Target, the DUF1652 domain-containing protein from Pseudomonas: MTVNTYQAAEEAVKTLEKSFAPLRCVAEVWDYGERIRFRIFDGDDEPLLTVEEIVRKRFSQPAELQAVISTARARLRELGNVLDERSD
Starting binder, a nanobody: QVQLQESGGGLVQPGGSLRLSCAASGSSFSSLVIGWYRQDPGKGRELVALIYTDGGTDYAGSVKGRFTISRDNAKNTVYLEMSSLKPEDTAVYYCNAEDIYDIDYDNSFWGQGTQVTVSS

Predicted structure:
């Protein structure tokens, strides 16, 4: 385990939690920094989408994390939700 | 279980045009978010354009107005039409597909890449 084990995961959590506005996203790190779980809620705090496990390969590489976010946004839209445009 | 095949890269002069193709197989095409990414040597991959399951699109600011992404569901193919090409567009271009129903799995599918070189 290196000093950097958690840094990529914590950065990814911050990115994920901003990526689904106006919906609320809660992300958390587990498995010693190797995995992330995140959940998106509607305005009544009911879960709309849960992604149980994103491994380091997916969250530590910007292109992979971008793909996770874009795919989750597409699923949320398919479920009938309106999302704000993504900001850089 | 998605297989992607890119084609259409090549050498082109500044101001020229190319059309990249990404043919997908092995999964329901209609559930895929498909994107084009590019990579300079020594750098990470960066998003160029995305096309969503509902046909909506997103573009990187550096290509907006010059590149167009589209999908042909009958041919299970996504296209990137590139115009007004600049030397800065030189990169390996990769197609990526993600299934909106399998976000949890290792289902980030990438092609082998196609080289685009913009040089006088």

Both chains are numbered sequentially, so the nanobody numbers follow no antibody scheme. Every structure here, and every verdict on better or worse binding, is the output of a computation; none of it has been measured.

The site on the target is mostly helical, running from Lys57 to Glu78, with Leu49 and Val51 from strands and Val55, Arg86 and Asp88 from loops at its margins. Small or nonpolar residues (Val51, Ala63, Ala67, Thr71, Ala74) lie among charged ones: basic Lys57, Arg58, Arg75, Arg77 and Arg86, and acidic Glu64 and Glu78. The nanobody meets this surface with CDR2, a long CDR3 and a few framework residues. Each variant below is compared with the baseline, the best design so far.

The first variant is Asp54Asn + Ile100Val + Tyr101Trp. In the baseline, CDR2 residue Asp54 forms a salt bridge with the target's Arg77. In CDR3, Ile100 rests against Thr71, Ala74, Arg75 and Glu78, while Tyr101 lies against Arg75 and Glu78 and hydrogen-bonds to Glu78. Together the edits are predicted to be strongly harmful, and the baseline stands. The model cannot place this variant reliably, so its contacts offer no explanation.

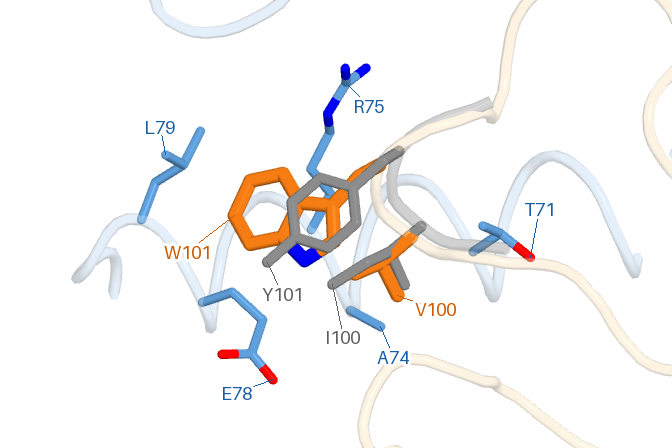
Ile100Val + Tyr101Trp, with the old side chains in gray, the new ones in orange and the target's Thr71, Ala74, Arg75 and Glu78 in blue. Each close-up shows one of several predicted models, with close polar atoms joined by dashes; the discussion ignores those that don't recur across predictions.

Next comes Tyr52Leu + Asp104Tyr + Ser108Lys. Tyr52, in CDR2, covers the target's Ala74 and Arg77. Asp104, in CDR3, sits against Val51 and hydrogen-bonds to the backbone of Glu52, and Ser108 only grazes Arg58 and Glu64. This variant, too, is predicted to be strongly harmful, so the baseline is unchanged. Again no trustworthy placement emerges, and the damage cannot be assigned to any one edit.

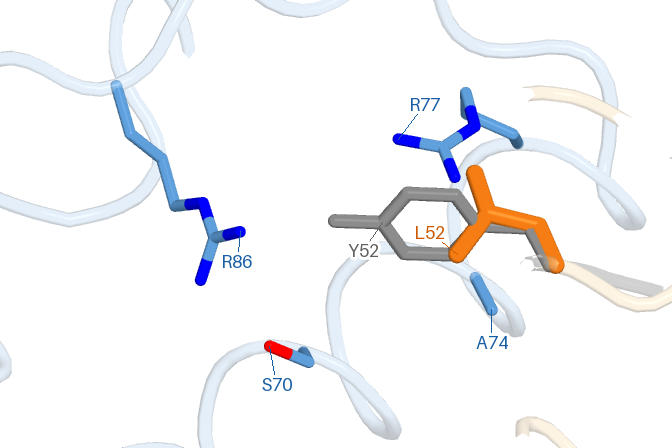
Tyr52Leu laid onto the earlier design's pose, near the target's Ser70, Ala74, Arg77 and Arg86.

Tyr52Phe + Asp99Pro removes only a hydroxyl group from CDR2, but puts a rigid proline into CDR3, where Asp99 lightly touches the target's Thr71. The pair is predicted to be harmful, and the baseline is kept. Phe52 still covers Ala74 and Arg77, and Pro99 still grazes Thr71. The visible loss is next door, where Ile100 no longer reaches Thr71 or Glu78. Proline may have shifted the loop, though the pairing leaves that unproven.

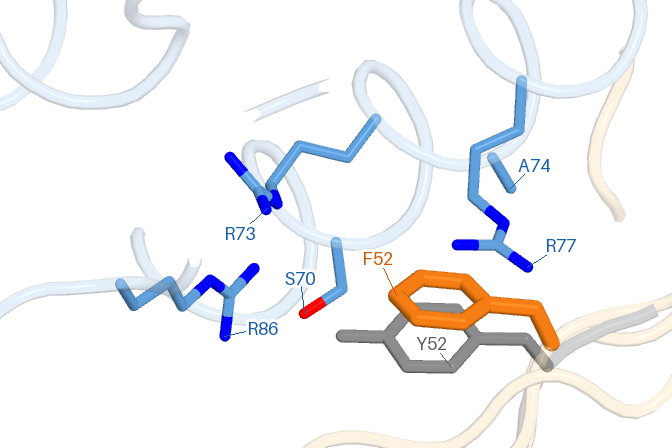
Tyr52Phe beside the target's Arg73, Ala74 and Arg77.

The same CDR2 edit returns in Val33Ile + Tyr52Phe + Asp58Ser. Val33, in CDR1, rests on the target's Ala74; Tyr52 covers Ala74 and Arg77; Asp58, in CDR2, skims Arg86. As a set, these edits are predicted to be strongly harmful and are not carried forward. The variant's placement is too uncertain to say why.

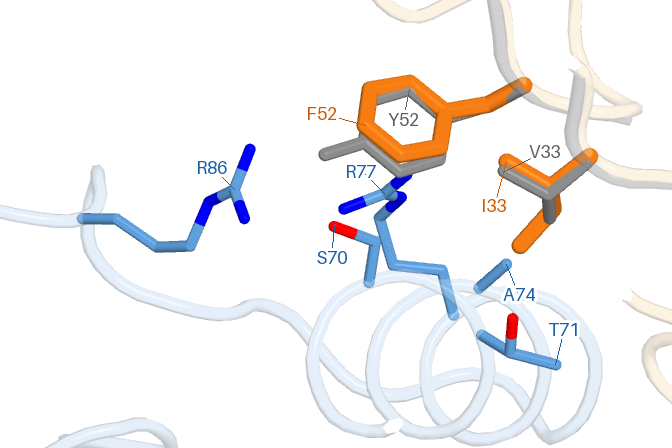
Val33Ile + Tyr52Phe laid onto the earlier design's pose, near the target's Ser70, Thr71, Ala74 and Arg77.

Ser108Met is a single edit near the end of CDR3, where the small, polar serine only brushes the target's Arg58 and Glu64. It is predicted to be harmful, and the baseline remains. Met108 does gain contact with Glu64 and Ala67, but the nanobody's Trp110 loses its packing on Ala63 and its hydrogen bond to Glu64. A likely reason is that the long, nonpolar side chain takes up room at a polar spot and disturbs its neighbor.

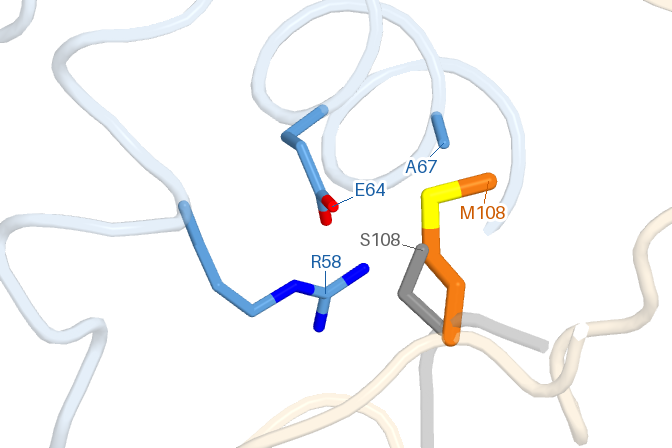
Ser108Met near the target's Arg58, Glu64 and Ala67.

Tyr105Ala + Asn107Glu changes two CDR3 positions that do little in the baseline: Tyr105 grazes the target's Arg58, and Asn107 has no lasting contact. The pair is predicted to be helpful and becomes the new baseline. Glu107 now forms a salt bridge with Lys57, while the backbones of residues 105 and 108 hydrogen-bond to Arg58 and Glu64. Opposite charges meeting at Lys57 are a plausible benefit, but the smaller residue at 105 may contribute as well.

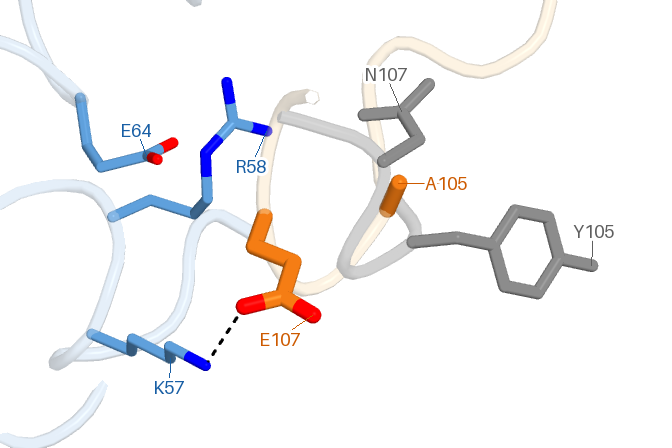
Tyr105Ala + Asn107Glu, with the old binder laid onto the new pose, near the target's Lys57, Arg58 and Glu64.

Tyr52Leu is now tried alone. In the current baseline, Tyr52 lies against the target's Arg73, Ala74 and Arg77 and hydrogen-bonds to Arg73. The edit is predicted to be strongly harmful, and the baseline holds. Leu52 keeps only Arg77, and Asp58 loses a salt bridge with Arg73. Leucine has neither an aromatic ring nor a polar group, so in this setting it probably cannot replace what tyrosine provides.

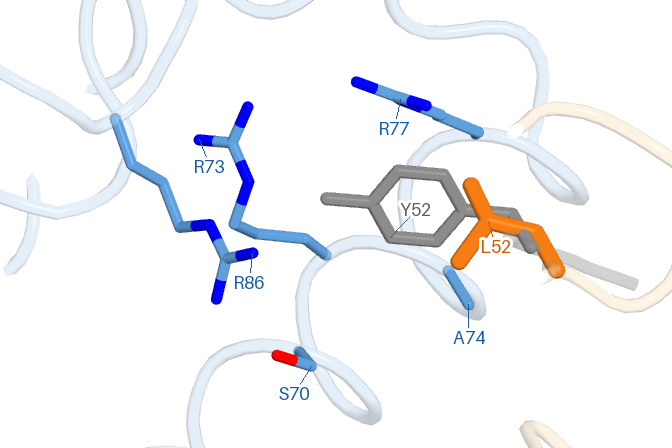
Tyr52Leu near the target's Arg73, Ala74 and Arg77.

Glu98Asn works at the heart of CDR3, where Glu98 forms a salt bridge with the target's Arg58 and rests on Thr71. This single edit is predicted to be helpful, and Asn98 joins the baseline. It exchanges the salt bridge for a hydrogen bond to Arg58 and stays against Thr71. Losing a salt bridge might be expected to cost binding, but acidic Glu64 is also nearby, so a neutral polar side chain may suit this mixed surroundings better.

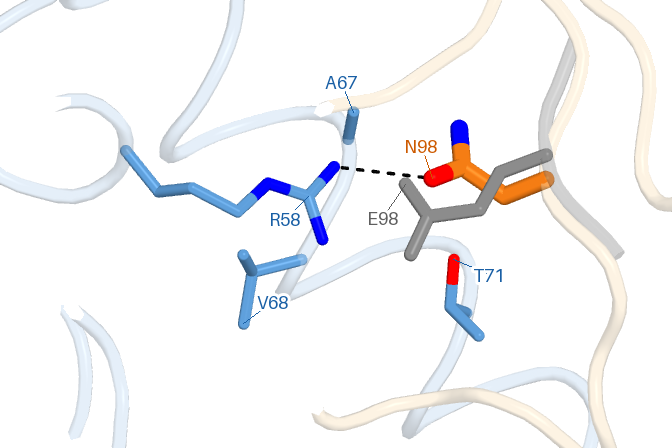
Glu98Asn near the target's Arg58, Ala67 and Thr71.

Tyr52Phe + Asp106Glu makes two conservative changes. Tyr52 has the contacts just described, including its hydrogen bond to the target's Arg73, and Asp106, in CDR3, rests against Val55. The variant is predicted to be harmless, with no clear gain, so the baseline stays. Phe52 keeps Arg73, Ala74 and Arg77 but gives up the hydrogen bond; Glu106 still meets Val55. Here the aromatic surface seems to matter more than the hydroxyl.

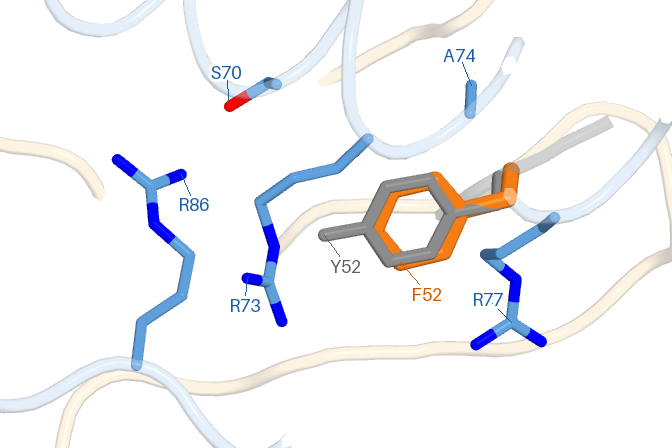
Tyr52Phe near the target's Arg73, Ala74 and Arg77.

Asn96His + Ile103Pro targets both ends of the CDR3 contact. Asn96 skims the target's Ala67, while Ile103 is buried against Val51, Thr71 and Ala72. The pair is predicted to be strongly harmful and is dropped. His96 does settle on Ala67, but Pro103 holds no lasting contact, and Ile100 also withdraws from Thr71 and Arg75. Loss of the nonpolar contact made by Ile103 is the likeliest cause, although the histidine is not tested separately.

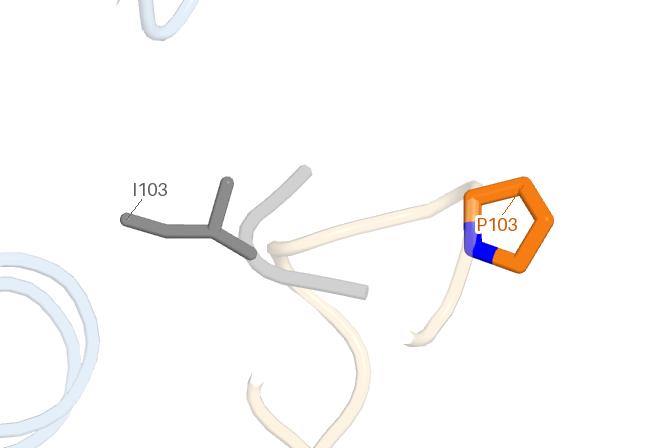
Ile103Pro, with the old binder laid onto the new pose; no target residue is close enough to be drawn.

Asp54Arg reverses the charge at a CDR2 position that forms a salt bridge with the target's Arg77. Its predicted effect is neutral: harmless, but no reason to replace the baseline. Arg54 hydrogen-bonds to the backbone of Arg77 instead, and Ile100 and Ile103 pick up contacts with Ala74, Glu78 and Leu49. These gains may offset the lost salt bridge.

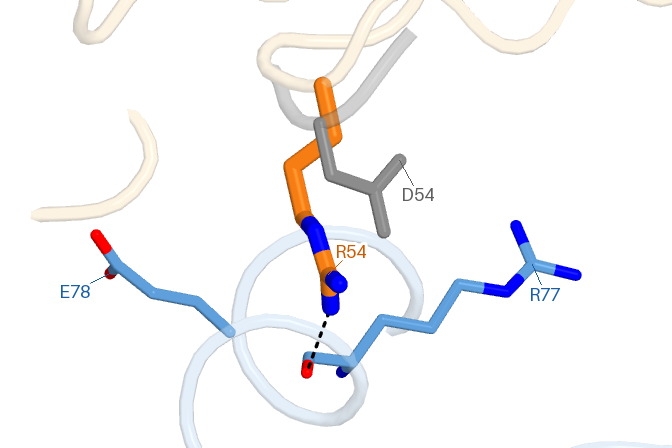
Asp54Arg near the target's Arg77 and Glu78.

Asp54Ser + Ser108Gly trims two side chains: Asp54, with its salt bridge to the target's Arg77, and Ser108, whose side chain and backbone both hydrogen-bond to Glu64. This variant is also predicted to be harmless, and the baseline carries on. Ser54 touches nothing lastingly, while Gly108 keeps the backbone hydrogen bond to Glu64. Neither lost side-chain contact appears essential in this baseline.

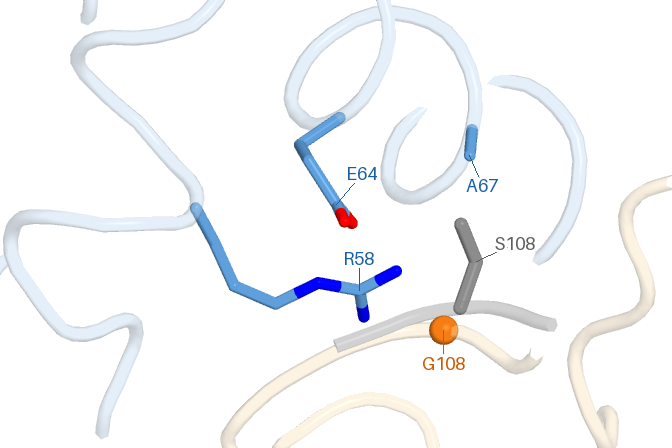
Ser108Gly near the target's Arg58, Glu64 and Ala67.

Leu50Asp + Tyr52Ala + Gly56Val reshapes CDR2. Leu50 rests on the target's Ser70, Tyr52 spans Arg73, Ala74 and Arg77, and Gly56 grazes Arg77. The trio is predicted to be helpful and sets a new baseline. Asp50 hydrogen-bonds to Ser70, Val56 leans on Arg77, and Ala52 makes only slight contact. Elsewhere, Asp58 forms a salt bridge with Arg86 and Ile103 reaches Leu49. These new contacts may repay the loss of the tyrosine, but the edits cannot be ranked individually.

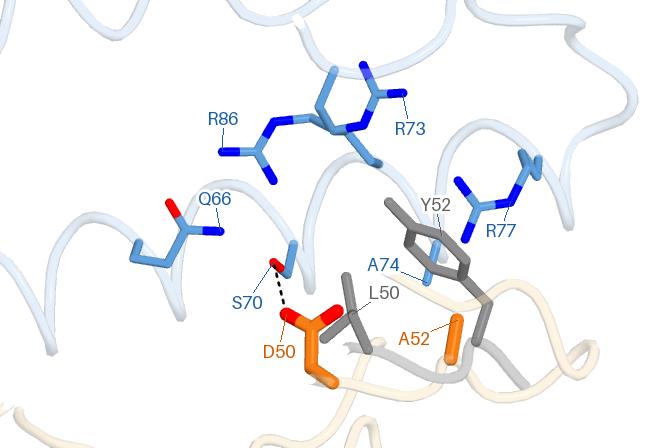
Leu50Asp + Tyr52Ala near the target's Ser70, Arg73, Ala74 and Arg77.

Asp54Trp + Tyr59Phe + Ser108Val starts from that reshaped loop. Asp54 again pairs with the target's Arg77, Tyr59 grazes Asp88, and Ser108 hydrogen-bonds to Arg58 and Glu64. The combination is predicted to be strongly harmful, so the baseline is retained. Trp54 moves onto Ala74 and Glu78, Phe59 skims Arg86, and Val108 keeps contact with Arg58 and Glu64 but not the hydrogen bonds. A nonpolar side chain between two charged residues is a probable weakness, among others.

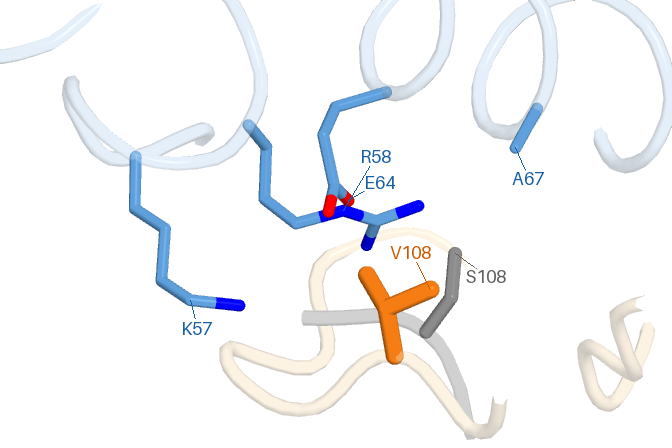
Ser108Val near the target's Lys57, Arg58, Glu64 and Ala67.

Asp54Gln + Asp99Tyr + Ser108Gln revisits three positions: Asp54 with its salt bridge to the target's Arg77, Asp99 at the edge of Thr71, and Ser108 with its hydrogen bonds to Arg58 and Glu64. It, too, is predicted to be strongly harmful, leaving the baseline in place. Gln54 merely grazes Glu78, Tyr99 adds nothing firm, and Gln108 bonds to the backbone of Glu64. Ile100 leaves Thr71 and Trp110 loses its hydrogen bond to Glu64, perhaps because the bulkier CDR3 side chains crowd the loop.

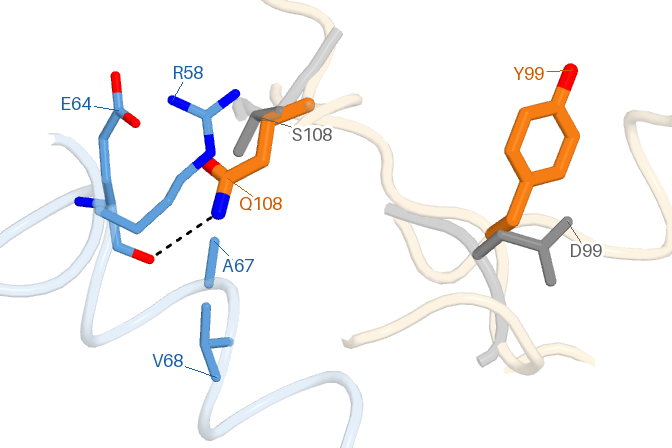
Asp99Tyr + Ser108Gln near the target's Arg58, Glu64 and Ala67.

Asp54Tyr tests that CDR2 position alone, replacing the partner of the target's Arg77 with a large aromatic residue. The edit is predicted to be harmful, and the baseline does not move. Tyr54 lies against Glu78, Asp58 switches its salt bridge from Arg86 to Arg73, and Ser108 loses its hydrogen bond to Arg58. Losing the charge pair may hurt, but arginine and serine were tolerated here in the earlier baseline, so bulk or the altered CDR2 probably matters too.

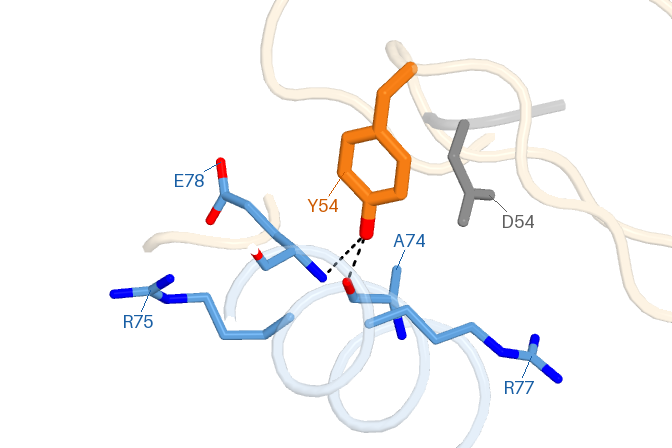
Asp54Tyr near the target's Ala74, Arg75, Arg77 and Glu78.

Ala52Gln + Ala105Pro enlarges one slight contact and stiffens another: Ala52 grazes the target's Ala74 and Arg77, and Ala105 grazes Arg58. The pair is predicted to be harmful and is set aside. Gln52 gains packing on Ala74 and Pro105 still skims Arg58, yet Ser108 loses its hydrogen bond to Arg58. The contacts do not settle which edit is responsible.

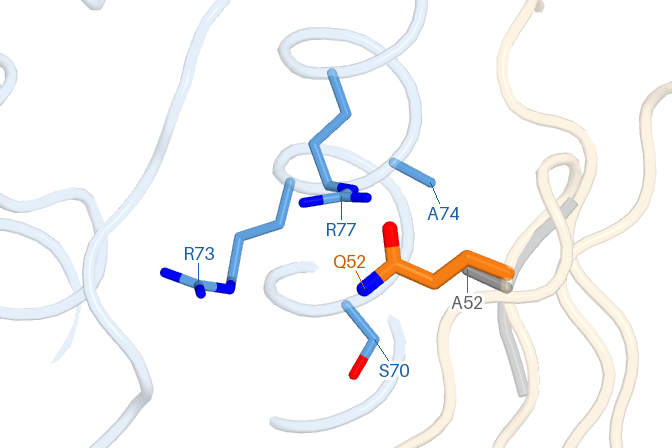
Ala52Gln near the target's Ser70, Arg73, Ala74 and Arg77.

The overall best is therefore the baseline set by the CDR2 trio, which also carries Tyr105Ala, Asn107Glu and Glu98Asn. Its predicted binding is far better than the starting design's.

Final binder: QVQLQESGGGLVQPGGSLRLSCAASGSSFSSLVIGWYRQDPGKGRELVADIATDGVTDYAGSVKGRFTISRDNAKNTVYLEMSSLKPEDTAVYYCNANDIYDIDADESFWGQGTQVTVSS

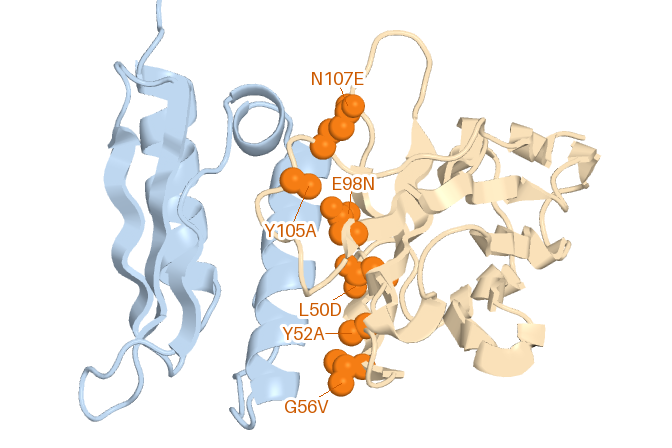
The whole final complex, with the target in pale blue, the binder in pale orange and the side chains that differ from the start as orange spheres.

For this target, the predictions favor a CDR3 that combines a nonpolar core with polar contacts around it. Position 103 wants a nonpolar side chain such as isoleucine against Val51, Thr71 and Ala72; proline there is a poor prospect. Ile100 and Tyr101 add contacts with Arg75, and Tyr101 also bonds to Glu78. Position 98 favors neutral, polar asparagine beside Arg58, and an acid at 107 suits Lys57. Position 108 is best kept small: serine or glycine serves, while methionine is predicted to harm, and larger residues fare badly in combinations. Framework Trp110 should stay free to meet Ala63 and Glu64.

In CDR2, the answer depends on context. With Leu50 and Gly56, position 52 favors an aromatic residue over leucine; with Asp50 and Val56, alanine works. Asp54 pairs with Arg77 and is the safest choice in the final design, where tyrosine is predicted to harm, and Asp58 can pair with Arg86. What to avoid is bulk at 54 or 108, and proline within CDR3, though at 99 and 105 the case against proline rests on paired edits.